A minibinder for the phage gp6-like head-tail connector protein

A cysteine, the only one in the chain, marked the site considered here on the phage gp6-like head-tail connector protein. It lay on a strand, with other strands and loops around it.

The target sequence, possibly one domain of the full protein: MLLPVILEKPTTLAVSLEDTKKHLDVFGFNDDDNQITDIIQAATQNLEKTLNLTLNKTKFFQYFKTFENVLRLSIFPIINIEKITYRNENNEEQTLDKNSYQLIETINGSYVCVKGHRPKTNNEIDAIKIFFYGGYEGDDIPPSLKAAMLLHIGSLYEHREDLSNTKPISTDAYNALIWPYRRPKV

The starting design, a minibinder of 69 residues: SIYIRNAGGRIKMNREEAIKEIEKILKEAEESGDNFGEAKIIASTLLGMDPEKDFTKEEIKKLLKILKQ

A model of the two together, with the target as the first chain:
């Protein structure tokens, strides 16, 4: 199984700078905006790694060989499937009709299934490309994950002059907020 | 929870709806070929099994029988 490839990196923050500044009680104060942005990104990346989730909406594609089994996407959650292309037995690129497949989301992951007849491919490891968006759309990030990020951001901002001596922030509140989104490893 | 998303939108299925969907897919697969991938995902998810595992049609029927108990 080949790793997904990022096509378009996110252009927005998982929690907005404005909302973050309100949480930090620095609304209207702009001197730390760049530092706060860096802190938001650090807290977001930490949570993404902790939960094995994509938080910021990101465009990917992922390679597959055949349609003979279900196709598990390595990114979670999935916003939508943009398109599916494949090379047929004659090495000609084809695009699946959007009505010929579906996304099935489960606690174990997100799976793409072709409905009905499964096309033949040239059986190369890269024969199929699934283009998709992962993460959360806009304000759809779960409030508990936003709250957890804001707790972490608050701690990082409070200790911003001591970042070289930072210790991990692990609180009962943070862990309780993220616990429902933990996923078993496959 | 199991969600199906396609061109027609997003559908969340409870256990009873999922069982009916598996039954439908198994019937259609007999008529149009052996594509029961959706039924495999749904059944294995409800029973805590790996959806990528190779299940035969008969094994999926056995899983369905367990789910109906």
């Amino acid at each position: 199984m080949l790793l997904p490839v990022i096509l378009e990196k996110p252009t927005t923050l998982a929690v907005s700078l404005e909302d973050t500044k309100k949480h930090l009680d620095v609304f209207g104060f702009n001197d730390d905006d760049n530092q706060i942005t860096d802190i938001i990104q650090a807290a977001t990346q930490n949570l993404e790694k902790t939960l094995n989730l994509t938080l910021n909406k990101t465009k990917f594609f992922q390679y597959f060989k055949t349609f003979e089994n279900v196709l598990r996407l390595s990114i979670f959650p999935i916003i939508n499937i943009e398109k599916i292309t494949y090379r047929n037995e004659n090495n000609e690129e084809q695009t699946l009709d959007k009505n010929s497949y579906q996304l099935i989301e489960t606690i174990n992951g997100s799976y793409v299934c072709v409905k009905g007849h499964r096309p033949k491919t040239n059986n190369e490891i890269d024969a199929i490309k699934i283009f998709f968006y992962g993460g959360y759309e806009g304000d759809d990030i779960p409030p508990s994950l936003k709250a957890a990020m804001l707790l972490h951001i608050g701690s990082l901002y409070e200790h911003r002059e001591d970042l070289s001596n930072t210790k991990p922030i692990s609180t009962d509140a943070y862990n309780a907020l993220i616990w429902p989104y933990r996923r078993p490893k496959v | 929870s199991i969600y199906i998303r396609n061109a027609g939108g997003r559908i969340k299925m409870n256990r009873e709806e999922a069982i009916k969907e598996i039954e439908k897919i198994l019937k259609e697969a007999e008529e149009s070929g052996d594509n029961f991938g959706e039924a495999k995902i749904i059944a294995s998810t409800l029973l805590g099994m790996d959806p990528e595992k190779d299940f035969t049609k008969e094994e999926i029927k056995k899983l369905l029988k367990i789910l109906k108990q």

Nobody measured binding here; every structure and outcome came from computational prediction. Each mutant was built on the best design so far, called the baseline, and compared with it. All changes were in the binder.

1. N35P put a proline into a binder loop. The starting design could not be placed reliably on the target, so N35 had no contacts to speak of. The mutant was inferior by the score and was dropped. Its placement was uncertain too. Proline restricts the backbone, but whatever it did to this loop was not enough on its own to settle an interface.

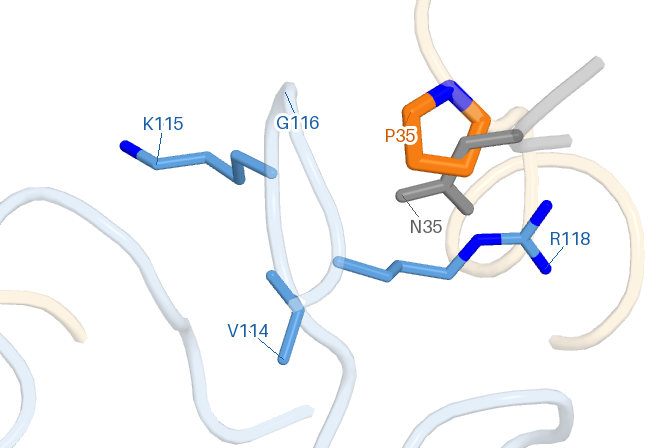
N35P near target V114, K115, G116 and R118, with the old side chain in gray, the new one in orange and target residues in blue. Each close-up shows one of several predicted models, with close polar atoms joined by dashes; some don't hold up in repeat predictions, and the text doesn't count them.

2. A7T and P51T introduced threonines at two loop positions, neither with an assignable partner on the target. By the score, the pair was inferior to the start, which remained the baseline. Again no dependable complex emerged, so there were no contacts to explain the result.

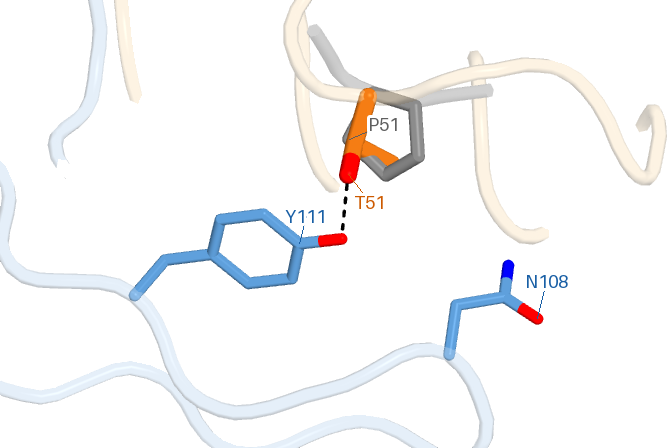
P51T with target N108 and Y111.

3. G8K and N35P in the loops were combined with E38S and I41V in the second helix, all at positions whose contacts were still undefined. This mutant was superior by the score and became the baseline. The binder now had a definite position. Its V41 packed against target V70, I104 and Y111, while its S38 hydrogen-bonded to target Q102 and lay against I104 and C113. Binder P35 rested on target G116 and R118, and K8 found no steady partner. Plausibly the shorter helix side chains let the helix approach this largely hydrophobic patch without burying a glutamate. No single change could be credited, though N35P had been unhelpful alone, so at least one of the others mattered.

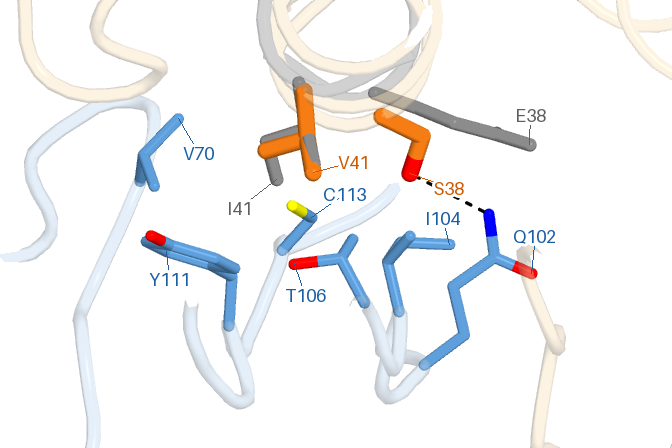
I41V and E38S with target V70, Q102, I104, T106, Y111 and C113.

4. R5H was paired with V41M. Binder R5, on the first strand, had made a main-chain hydrogen bond with target L103, a salt bridge with E105 and a hydrogen bond to the I79 backbone, while leaning on N80 and L103. V41 had occupied the hydrophobic patch. The result was far inferior by the score and was discarded. The complex was no longer well defined. Methionine may have been too long for the space valine filled, although the histidine could also have contributed.

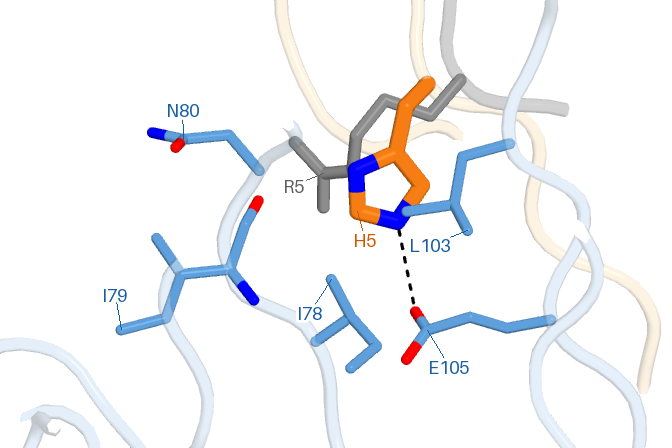
R5H beside target I78, I79, N80, L103 and E105.

5. Y3A, K40H, V41L and P51F came together. Binder Y3 had lain against target E105 and paired with its backbone, K40 had grazed target N69 and V70, V41 had sat on the patch, and P51 had rested on target Y111. The score put this mutant far below the baseline, which stood. No contacts could be trusted. Leucine is as apolar as valine but larger and differently branched, and phenylalanine is much bulkier than proline, so crowding around target Y111 was one possible cause.

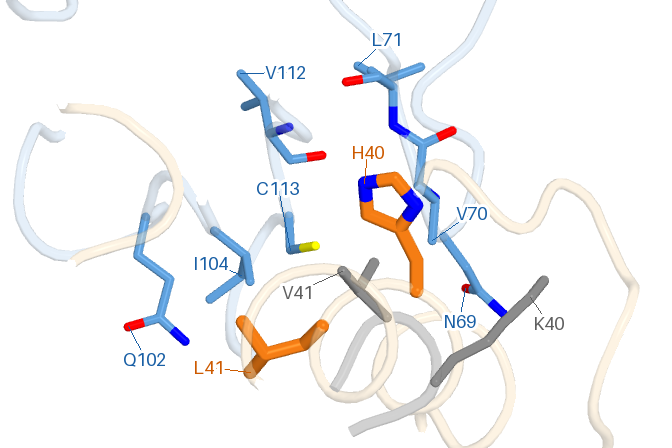
V41L and K40H, overlaid on the baseline pose, with target N69, V70, Q102, I104 and C113.

6. R5F, R10I, V41T and I42H altered both strands and the second helix. Each arginine had formed a salt bridge with target E105; binder V41 had packed on target V70, I104 and Y111, and binder I42 had just reached I104. Far inferior by the score, the combination was set aside. It had no reliable placement. Threonine keeps roughly the shape of valine but adds a hydroxyl, so it and the histidine may have brought too much polarity to an apolar surface. The effect of losing the arginines could not be separated from this.

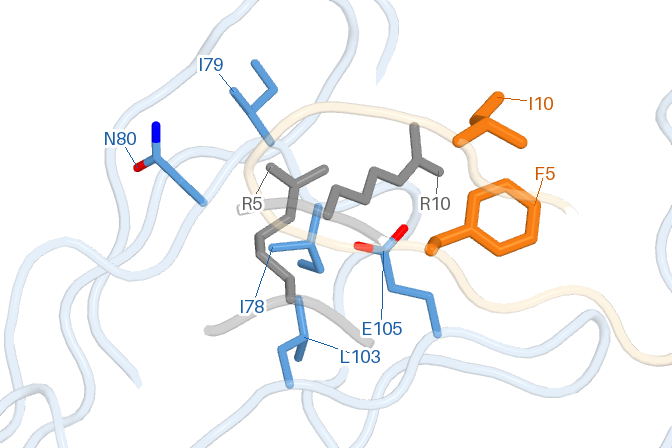
R5F and R10I, overlaid on the baseline pose, with target I78, I79, N80, L103 and E105.

7. D34Q and I42D removed a negative charge from a loop and added one to the helix. Binder D34 had touched target G116 and hydrogen-bonded to its backbone, while I42 had brushed target I104. The mutant proved far inferior by the score and was not kept. The prediction no longer settled on an interface. A carboxylate beside target I104 would probably be costly to strip of water, and the longer glutamine may have fitted the loop contact poorly.

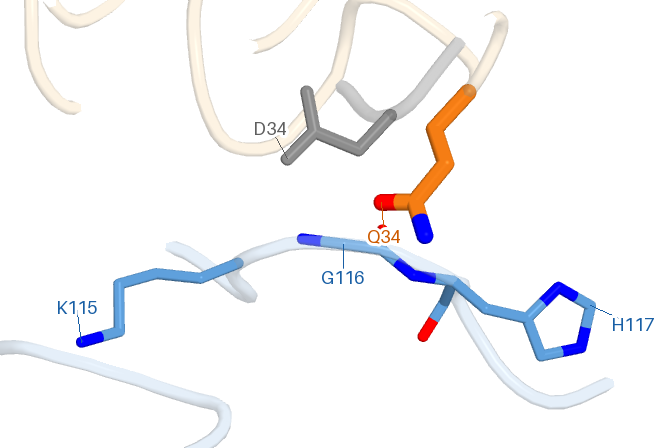
D34Q, overlaid on the baseline pose, with target K115, G116 and H117.

8. R5S and D50E shortened one side chain and lengthened another. Binder R5 had engaged target I79, N80, L103 and E105, whereas D50 had only skimmed target V186. The mutant was about level by the score, and the baseline was retained. S5 kept the main-chain hydrogen bond and packing with target L103 but lost the arginine's other contacts. Binder E50 gained a hydrogen bond to target Y111, and binder E52 came away from target R72. This suggested that backbone pairing mattered more at position 5 than the salt bridge, unless the new bond from E50 masked a loss.

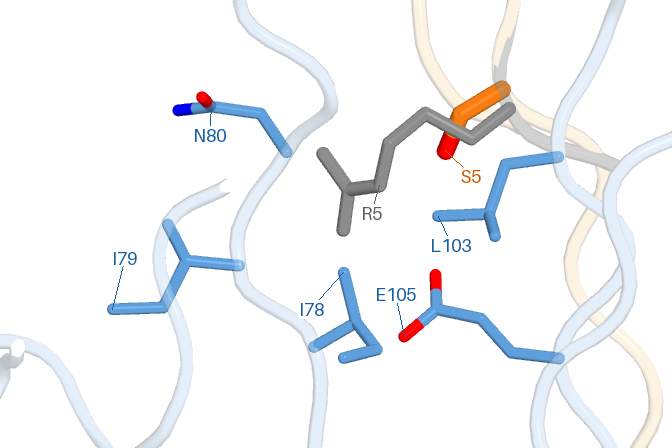
R5S with target I78, I79, N80, L103 and E105.

9. Y3G and F36H replaced two aromatic residues. Binder Y3 had packed on target E105 and shared a main-chain hydrogen bond with it; F36 had made only glancing contact with target N69. By the score this mutant was inferior, and it went no further. Its position on the target was uncertain. Glycine can still make backbone hydrogen bonds, but its flexibility may have loosened the strand that presented them.

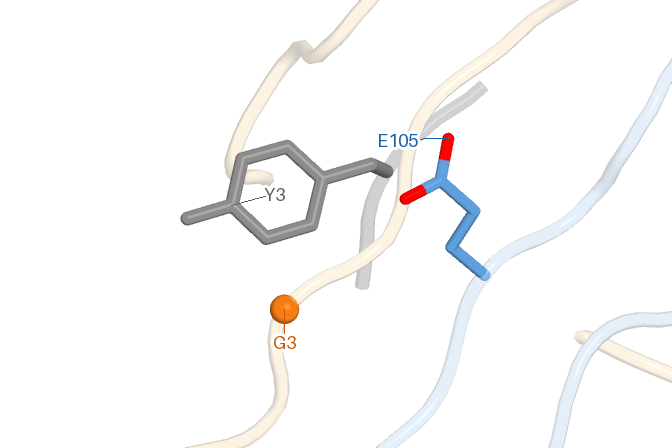
Y3G, overlaid on the baseline pose, with target E105.

10. I2E, I4V, R10A and D34Q were made together. Binder I2 had lightly touched target I104 and E105, and I4 had packed against target Q102 and I104. R10 had supplied a salt bridge to target E105, and D34 a hydrogen bond to target G116. The baseline remained far superior by the score. The mutant gave no credible complex. Adding a glutamate near target E105 might have caused repulsion, and valine might have thinned the strand's packing. D34Q had now appeared in two poor mutants, but never alone.

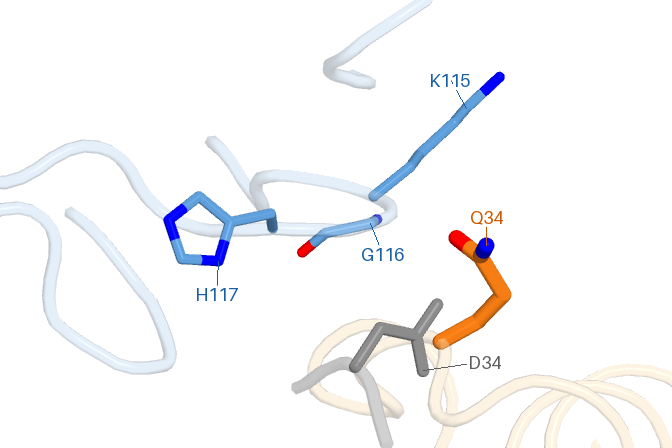
D34Q with target K115, G116 and H117.

11. N6E and P51D added two acidic side chains. Binder N6 had sat at the fringe of target Y101 and Q102, and P51 had lain on target Y111. This pair came out far inferior by the score and was rejected. With no dependable placement, the cause could only be guessed: aspartate would be a poor substitute for a compact, apolar proline ring against a tyrosine, and would also leave the loop freer to move.

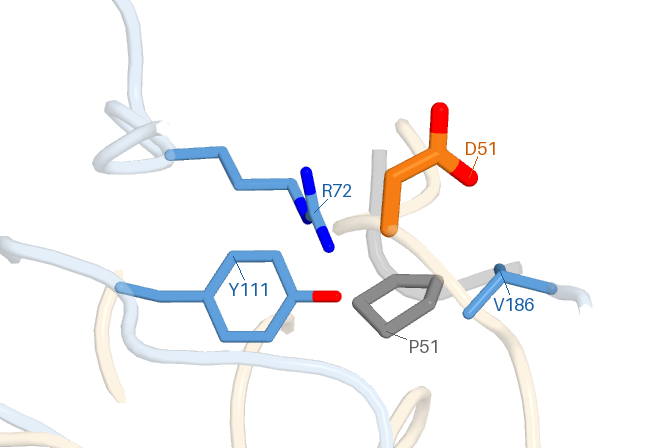
P51D, overlaid on the baseline pose, with target R72, Y111 and V186.

12. P51Q and E52L changed adjacent loop residues that had rested on target Y111 and R72, respectively. The mutant was far inferior by the score, leaving the baseline as it was. Its interface could not be defined. Phenylalanine, aspartate and glutamine at position 51 had now all accompanied large losses. That pointed toward a need for proline's shape or rigidity, although each had come with other changes.

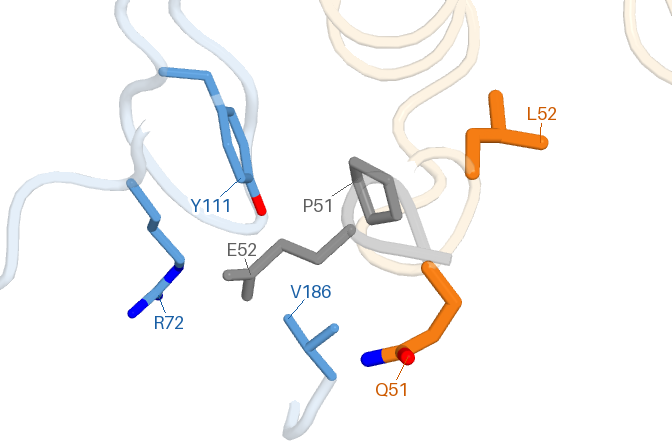
E52L and P51Q, overlaid on the baseline pose, with target R72, Y111 and V186.

13. R5M and V41W installed two large hydrophobic residues. Binder R5 had reached target I79, N80, L103 and E105, and V41 had nestled among target V70, I104 and Y111. The outcome was far inferior by the score, and neither change was kept. The binder lost its defined position. Tryptophan probably could not fit where valine had, consistent with the methionine and leucine mutants.

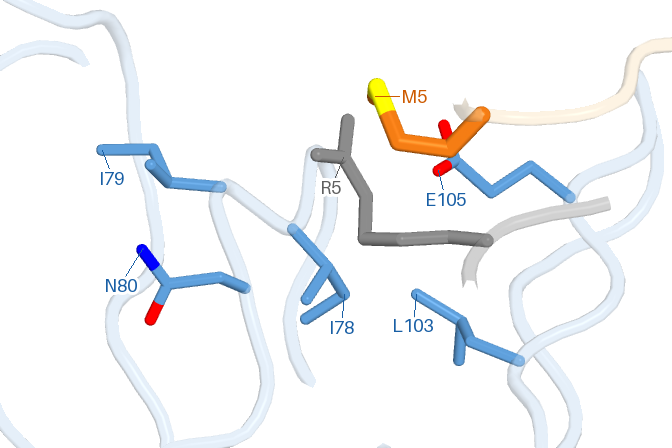
R5M, overlaid on the baseline pose, with target I78, I79, N80, L103 and E105.

14. R5K was combined with G37D. Binder R5 had paired with target L103, bonded to the I79 backbone and formed a salt bridge with E105. G37, in the second helix, had only marginal contact with target N69, V70 and C113. This mutant was far superior by the score and took over as the baseline. D37 packed against target V70 and C113 and formed a salt bridge with R118. K5 preserved the L103 pairing and the E105 salt bridge, and now hydrogen-bonded to the target's I78 backbone. Elsewhere, binder K40 and E52 gained hydrogen bonds to target N69, while binder Y3 lost its packing and R10 its salt bridge with target E105. The aspartate seemed the likelier source of the gain, since it filled a vacant spot, met an opposite charge and replaced a glycine in a helix, but it was not tested alone.

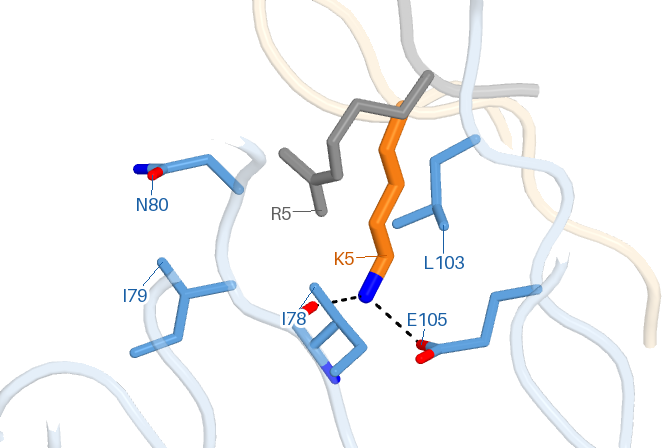
R5K with target I78, I79, N80, L103 and E105.

15. R10V changed a residue on the second strand that by now had no steady contact with the target. The score showed it to be superior, and it was carried forward. V10 had no steady partner either, but binder I2 now packed on target T106, I4 regained its packing on target Q102, and N6 hydrogen-bonded to that same glutamine. The gain belonged to this one change and was presumably indirect: valine favors strand conformations and may have steadied the binder's own strands.

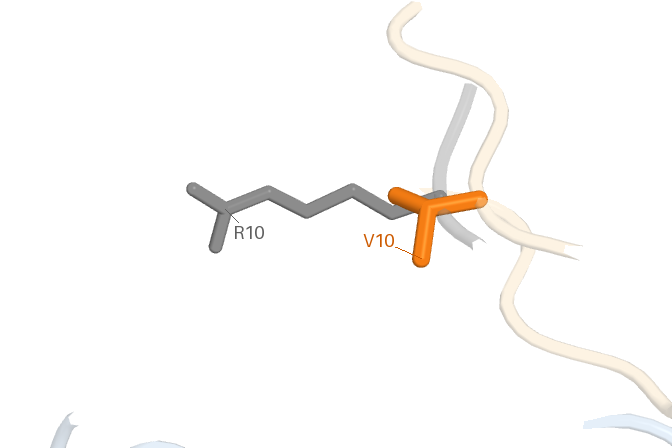
R10V, with no target residue close enough to be drawn.

16. F36A trimmed a loop residue and I66K placed a charge on the third helix. Neither old side chain had a steady target contact in the baseline. The mutant was superior by the score, and both changes were kept. The new residues also lacked steady partners. Binder D34 recovered its hydrogen bond to the target's G116 backbone, while binder I2 came off target T106 and P35 came off G116. These small shifts did not clearly explain the gain.

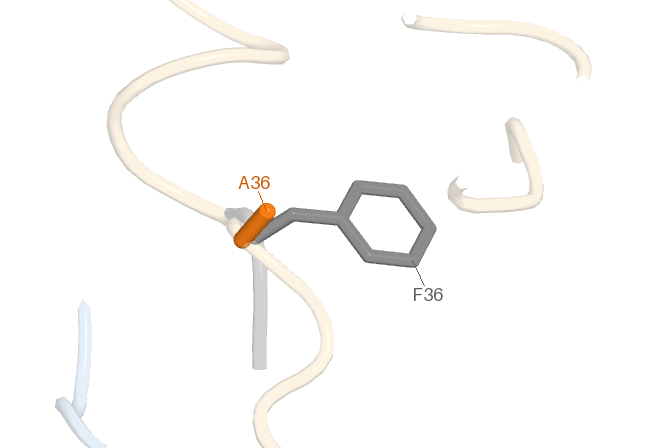
F36A, with no target residue near enough to appear.

Mutant 16 was the best design overall, far superior to the start by the score and with a confidently predicted interface. It carried R5K, G8K, R10V, N35P, F36A, G37D, E38S, I41V and I66K.

Its sequence: SIYIKNAKGVIKMNREEAIKEIEKILKEAEESGDPADSAKVIASTLLGMDPEKDFTKEEIKKLLKKLKQ

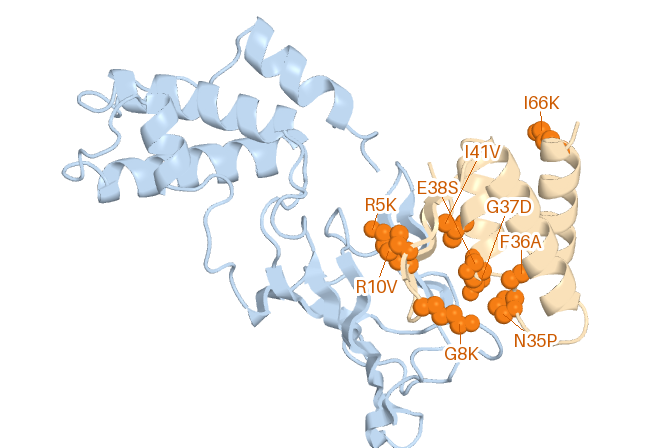
The whole final complex, with the target in pale blue, the binder in pale orange and side chains that differ from the start as orange spheres.

The predictions favored a binder that paired a strand with the target's backbone and laid a helix over the neighboring hydrophobic patch. On the strand, binder Y3 and K5 made main-chain hydrogen bonds with target E105 and L103, respectively, while the apolar I4 covered target I104 and N6 bonded to target Q102. Lysine at position 5 complemented target E105, although serine was tolerated alongside D50E. On the second strand, valine was preferred to an idle arginine at position 10.

On the helix, the favored side chains were short: valine at 41 against target V70, I104 and Y111, serine at 38 for target Q102, and aspartate at 37 for target C113 and R118. Binder K40, I42 and T45 extended this face to target N69, I104 and T106, respectively. In the loops, binder D34 and P35 met target G116 and R118, and binder P51 and E52 covered target Y111 and R72.

The predictions disfavored mutants with a larger or polar residue at 41, a polar or charged one at 42, glycine at 3, added acids on the first strand, glutamine at 34, or a replacement for proline at 51. Those changes all came in combinations, so the warnings were best supported at 41 and 51, where several different substitutions pointed the same way.